How do you get a pair of helices to grip a surface made of loops? On this cupin domain from Paraburkholderia, the site mixes nonpolar groups (F44, P46, V106) with charged side chains (D47, E64, R83), threonines and the backbone around G81. A binder has to cover the greasy parts without stranding the polar ones.

Target sequence: MIQMIDIGAVAGDTPEGYSNKVLTSVNDHDVHLSVMDAPFFWHFHPDSDETFFVVEGALTIEFEDGSIDLQAGQLLTVPAGTRHRTRPVGARSVNLTVEKKDATTVQCDAPPHRTARLD

Starting minibinder, 63 residues: GLTDTQKASKYYVAMKEILKKPLPNDEDKKIAKKYEEELLKAFAAGDLEAVKRIFEKVKERFQ

Modelled complex:
Amino acid sequence: MIQMIDIGAVAGDTPEGYSNKVLTSVNDHDVHLSVMDAPFFWHFHPDSDETFFVVEGALTIEFEDGSIDLQAGQLLTVPAGTRHRTRPVGARSVNLTVEKKDATTVQCDAPPHRTARLD
Amino acid sequence: GLTDTQKASKYYVAMKEILKKPLPNDEDKKIAKKYEEELLKAFAAGDLEAVKRIFEKVKERFQ
């Protein structure tokens, strides 16, 4: 069945804290809604790229070598195996992510030396 | 060339392909799970040589 998903409505019903849910699928990939009001842990996906698209607010993606801020309407793909951490720039961010179904999440330690932004 | 992270990702994916096949008994399932856990620990540590070594053990045991 073809259904429109109102991302704003779904995000508005989200409780405080981190929320991640599958909105829809495209073949062997899922489109997730990620709503966050605090930093996520350092991690990587050994078997999947992960695309981030900011819907509302702004998102910082931290990497070993620095960080990038995404504003609403901006998109970035993190390649498989790349250690990263996300956090909202302000109080809250609403993001779509796209990755393989059953992508593996591996929590890891913060990289020892971060000194510069990538942009 | 590929970075060490990209190489490690390829080893992980190749291991998962080998382990997709049915395993005949619980002992083989336990050994396979142990190797996957060890490979992910080596991956997280940035130890590509350990990732390679563990992948070769998986090939020898299960391929």

On the binder's first helix, T5 lies against target G81, S9 hydrogen bonds to the backbone of target P46, and Y12 and V13 meet target D47. Its second helix contributes L40, F43 and A44, which together cover target F44, P46, G81 and V106.

All structures and changes in binding here come from computer prediction, with nothing measured at the bench. Each step makes one or more swaps in the binder and is compared with the parent, meaning the best design so far.

Step 1 is S9→W, replacing the serine that bonds to the target's P46 backbone. Predicted affinity falls sharply. The variant has no reliable placement on the target, so new contacts can't be read. Plausibly the rigid indole cannot reproduce the hydroxyl's bond from the same spot.

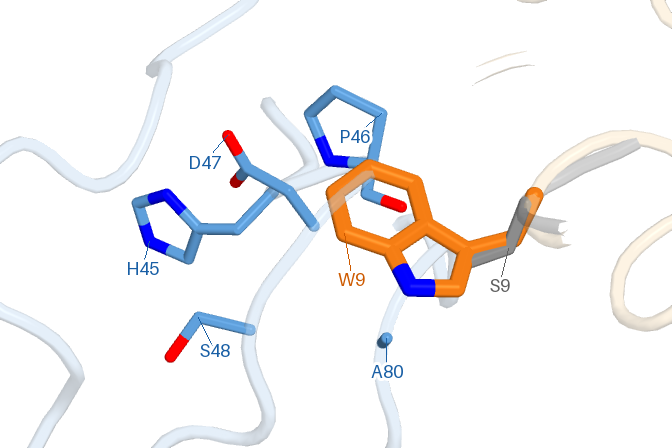
S9→W laid onto the parent's pose near target H45, P46, D47, S48 and A80, with the old side chain gray, the new one orange and target residues blue. Here and below, any dashes link polar atoms that lie close in one sampled model; only those that persist from model to model count as bonds in the text.

Step 2 combines S9→A, Y12→R and L40→I. Besides the serine's bond, this involves Y12, which rests on target P46 and D47 and hydrogen bonds to T104, and L40, which touches target P46 and V106. The combination is predicted to be strongly deleterious, and the docking becomes uncertain. Two hydroxyls and an aromatic ring go at once, so no single swap can be blamed.

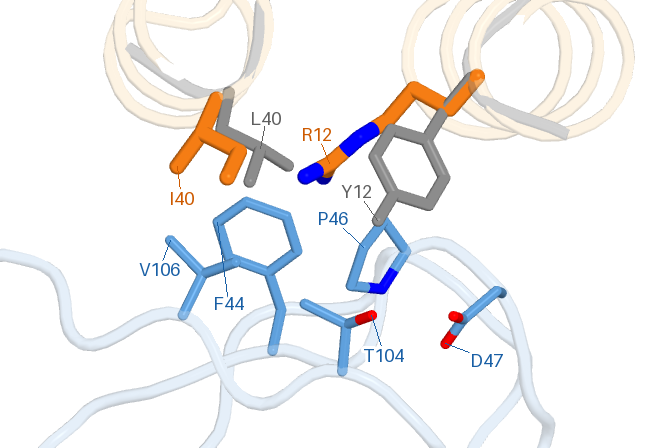
Y12→R and L40→I laid onto the parent's pose, with target F44, P46, D47, T104 and V106.

Step 3 tries S9→E alone, again at the partner of the target's P46 backbone. The modelled interface deteriorates badly, leaving no trustworthy pose. A carboxylate cannot donate a hydrogen bond to a backbone carbonyl, and the target's nearby D47 may also repel it.

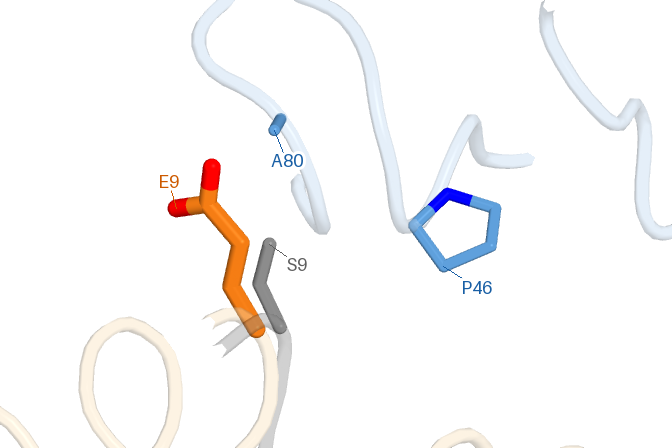
S9→E beside target P46 and A80.

Step 4 keeps the serine and makes Y12→R, L40→I and F43→M. All three original residues touch target P46, and F43 also reaches target F44 and G81. The predicted effect is strongly negative, with no dependable binding mode. Reshaping so much of the cover over that proline may be too disruptive, and any attraction between the arginine and target D47 is evidently insufficient.

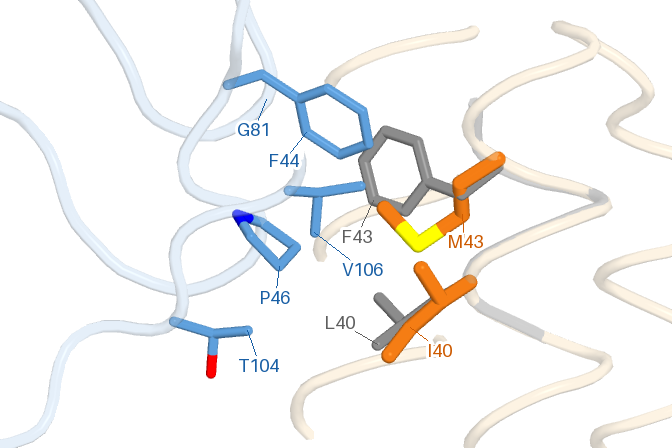
F43→M and L40→I laid onto the parent's pose, with target F44, P46, G81, T104 and V106.

Step 5 makes S9→T at the bond to target P46, F43→Y at the ring over target F44, P46 and G81, and A44→I at the alanine touching target F44. This is predicted to be harmful, though less so than the earlier steps. The pose is again unresolved. Threonine keeps a hydroxyl, which might soften the loss, but all three swaps add bulk and their effects can't be separated.

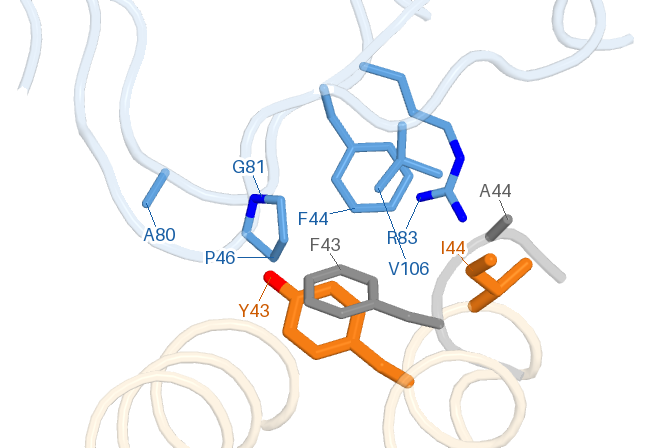
F43→Y and A44→I among target F44, P46, A80, G81, R83 and V106.

Step 6 brings L2→E in the binder's opening loop, plus K30→A and Y35→L in its second helix. None of the original residues is in lasting contact with the target. Predicted affinity rises, and this becomes the parent. The replacements don't engage the target either, so contacts don't explain the gain. Alanine and leucine favor helices and could steady the fold, but that is a guess.

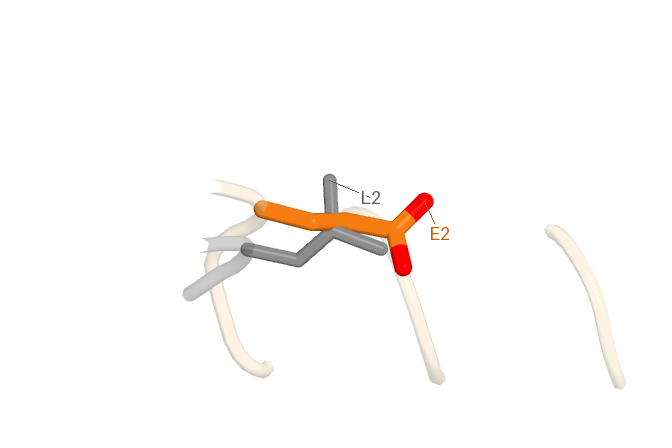
L2→E, with no target residue close enough to be drawn.

Step 7 puts S9→M into the new parent, where the serine still bonds to the target's P46 backbone. It is predicted to be very harmful, and the binder finds no convincing position. Methionine is flexible but has no hydrogen bond donor in its side chain, so flexibility apparently doesn't make up for the missing hydroxyl.

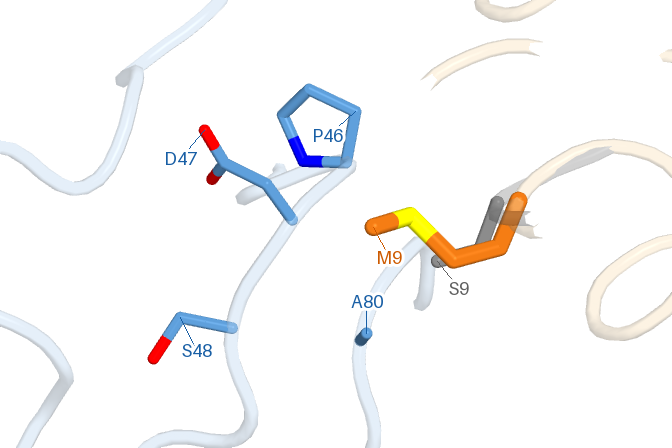
S9→M laid onto the parent's pose, near target P46, D47, S48 and A80.

Step 8 offers the same spot by target P46 a shorter, branched hydrophobe, S9→I. Predicted affinity again drops steeply, without a credible pose. The likely cost is the same lost bond, now with extra bulk close to the helix backbone.

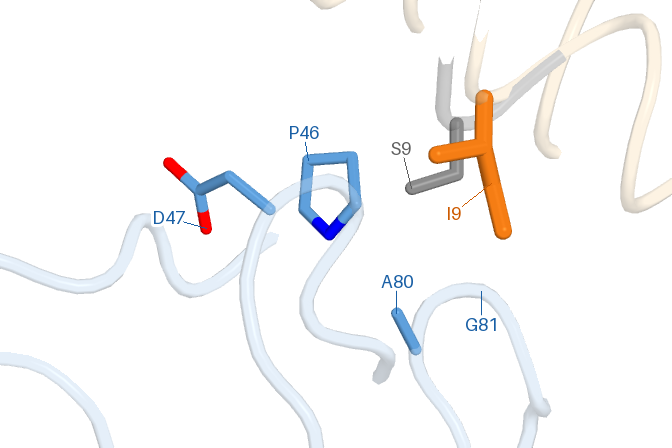
S9→I with target P46, D47, A80 and G81.

Step 9 joins S9→Y, at the P46 backbone bond, with V13→E, whose valine touches target D47, and F43→Y, over target F44, P46 and G81. The predicted effect is negative, though not drastic, and the binder settles in a shifted pose.

Y9 keeps a bond to the target's P46 backbone and lies against P46, A80 and G81, so a large residue can fit here if the binder moves. Y43 touches target F44 and bonds to the G81 backbone, while its own backbone bonds to target R83. Binder T5 trades its G81 contact for bonds to target E64 and R83. However, E13 sits clear of the target, perhaps repelled by D47, and Y12 loses both its D47 contact and its bond to T104. Those losses may outweigh the new hydrogen bonds.

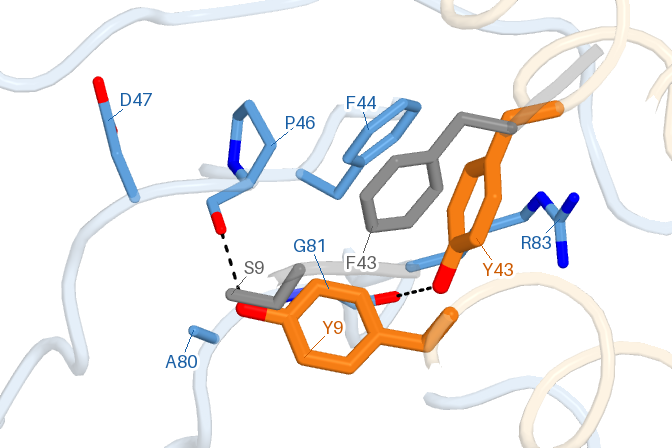
F43→Y and S9→Y with target F44, P46, D47, A80, G81 and R83.

Step 10 is Y12→L, V13→I and F43→W. The tyrosine spans target P46, D47 and T104, the valine touches D47, and the phenylalanine covers F44, P46 and G81. The modelled interface deteriorates severely, and no firm pose emerges. Removing a ring from one helix while enlarging one on the other could spoil the fit at both ends.

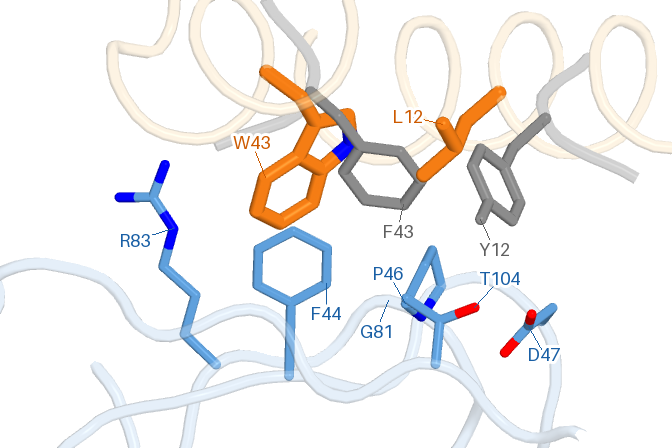
F43→W and Y12→L with target F44, P46, D47, G81, R83 and T104.

Step 11 changes the binder's cover over target P46 with Y12→K, L40→F and F43→H, which also affects contacts to target D47, T104, V106, F44 and G81. The set is predicted to be highly deleterious, and its placement is unreliable. Lysine and histidine may be too polar for this patch, though crowding by the new phenylalanine is also possible.

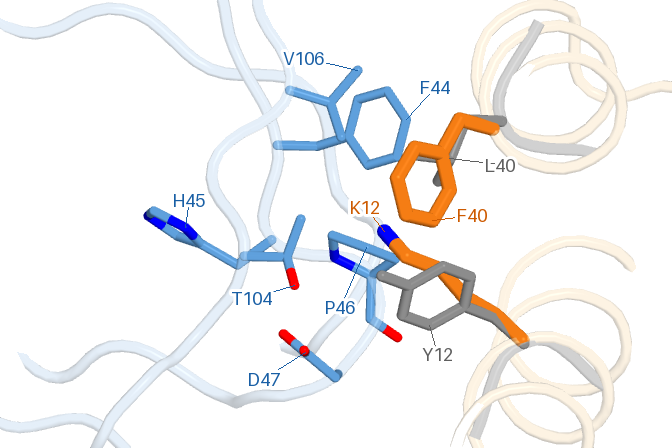
L40→F and Y12→K laid onto the parent's pose, with target F44, H45, P46, D47, T104 and V106.

Step 12 stays on the first helix with T5→S, S9→P and Y12→N, whose original residues reach target G81, the P46 backbone, and P46, D47 and T104, respectively. Predicted affinity falls a long way, with no settled docking. Proline within a helix is an obvious suspect, but asparagine also gives up most of the tyrosine's surface.

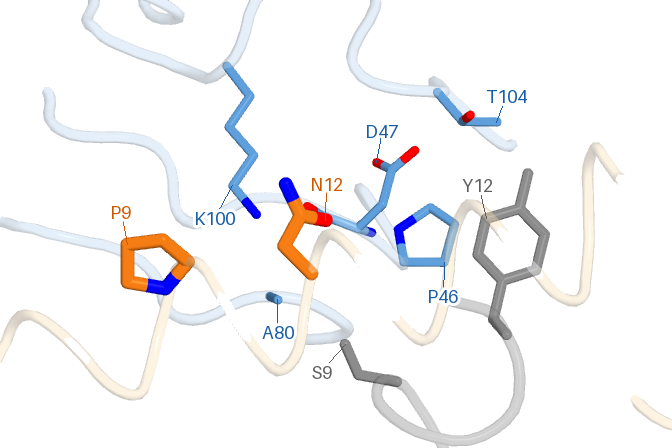
Y12→N and S9→P laid onto the parent's pose, near target P46, D47, A80, K100 and T104.

Step 13 is F43→I alone, replacing the ring that lies on target F44, P46 and G81. The modelled interface improves greatly, and this variant takes over as parent.

The pose shifts. I43 keeps the contact with target F44, and its backbone hydrogen bonds to target R83. Binder T5 gains contact with F44 and a bond to R83, while binder Q6 forms a backbone-to-backbone bond with target G81. In exchange, S9 still touches target P46 but no longer bonds to it, L40 leaves that proline, and binder A44 comes off target F44. My reading is that the compact isoleucine lets the first helix settle against the target's G81 loop. Methionine and histidine didn't rescue their variants, but each came with other swaps.

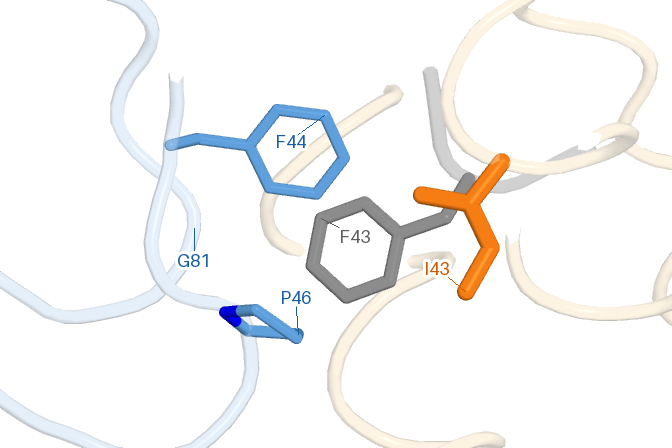
F43→I with target F44, P46 and G81.

Step 14, Y12→F, removes the hydroxyl from a residue that now rests on target P46, D47 and T104 and bonds to T104. It is predicted to be neutral, and the parent stays. F12 keeps the same packing without the bond, suggesting that the ring does most of the work in this pose.

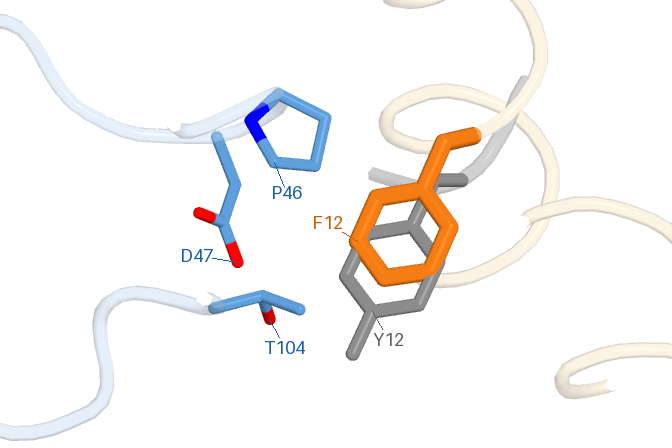
Y12→F against target P46, D47 and T104.

Step 15 is L40→Y, at a leucine now touching only target V106. Predicted affinity falls. Y40 keeps that contact and adds a bond to the backbone of target T105, and I43 picks up target P46. But the backbones of binder I43 and A44 both lose their bonds to target R83, and Y12 loses target D47. The larger ring seems to nudge the binder off more valuable contacts.

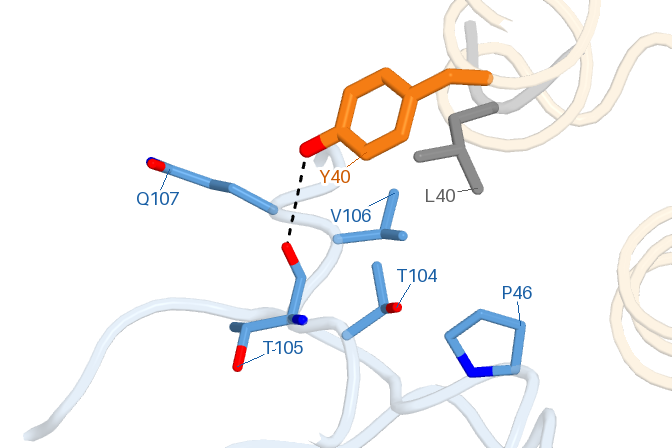
L40→Y with target P46, T104, T105, V106 and Q107.

Step 16 makes T5→W, Q6→A and S9→L. In the parent, T5 touches target F44, G81 and R83 and bonds to R83, Q6 bonds to target G81 and T82, and S9 touches target P46. The predicted effect is heavily negative.

The binder moves, putting W5 against target F44 and C108 and L9 against target F44 and G81, while A6 makes no lasting contact. L40 regains target P46, but Y12 loses target T104 and V13 loses D47. Added hydrophobic surface appears to be a poor substitute for the polar network around the G81 loop.

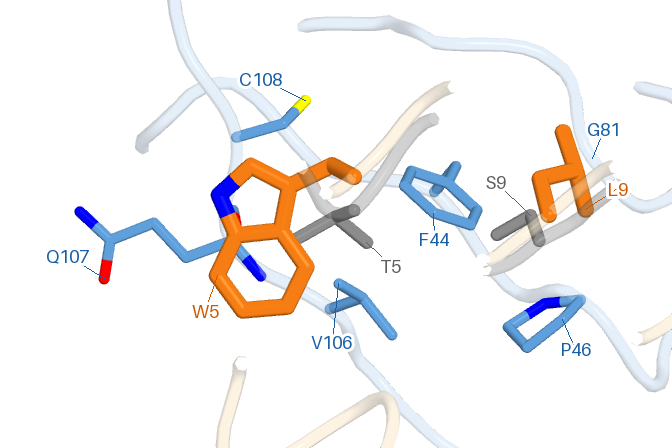
T5→W and S9→L, with the old binder laid onto the new pose, near target F44, P46, G81, V106, Q107 and C108.

Step 17 tries S9→K by target P46, Y12→Q over target P46, D47 and T104, and L40→F by target V106. This is predicted to be very deleterious, and no clear pose results. Losing the ring at 12 and adding one at 40 both echo earlier losses, though the long, charged lysine could contribute too.

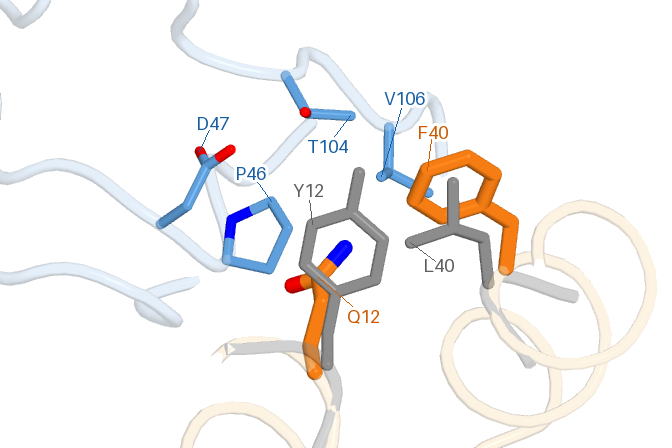
Y12→Q and L40→F laid onto the parent's pose, with target P46, D47, T104 and V106.

Step 18 combines S9→A, next to target P46, Y12→F, over target P46, D47 and T104, and I43→F, at the contact with target F44 and R83. The modelled interface deteriorates sharply and the placement becomes doubtful. Y12→F was harmless by itself in this parent, so suspicion falls on the restored ring at 43 and the missing serine hydroxyl, separately or together.

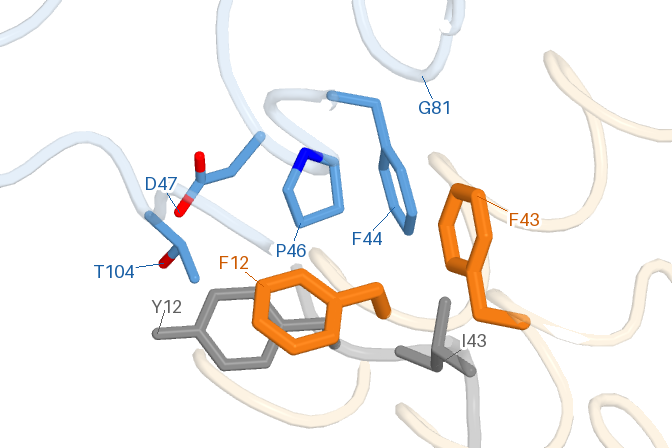
Y12→F and I43→F with target F44, P46, D47, G81 and T104.

The best design overall is the one from step 13, carrying L2→E, K30→A, Y35→L and F43→I. Its interface is confidently modelled, and it is predicted to bind far better than the start.

Final sequence: GETDTQKASKYYVAMKEILKKPLPNDEDKAIAKKLEEELLKAIAAGDLEAVKRIFEKVKERFQ

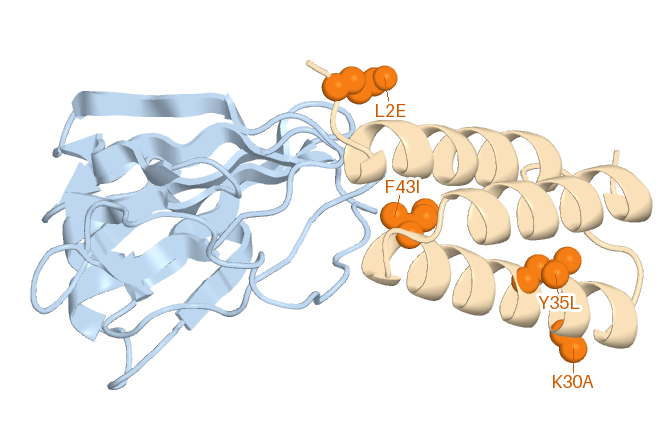
The whole final complex, with the target pale blue, the binder pale orange and side chains that differ from the start as orange spheres.

So what does this target want? The predictions favor a compact hydrophobe, specifically isoleucine, at binder position 43 against target F44, with the backbones of binder 43 and 44 bonding to target R83. They favor polar residues at the start of the first helix, with T5 bonding to target R83 and Q6 to G81 and T82, although neither was swapped alone. Position 9 does best as serine beside target P46: every variant replacing it fared worse, even once its hydrogen bond was gone. Position 12 appears to need an aromatic ring across target P46, D47 and T104, with the hydroxyl optional. V13 by target D47 and L40 by target V106 complete the interface with moderate-sized aliphatic side chains.

The predictions argue against aromatic bulk at binder 40 and 43 and, more tentatively, against acids near target D47 or large hydrophobes in place of the first helix's polar residues. An added hydrogen bond is worth having only if the existing contacts survive it.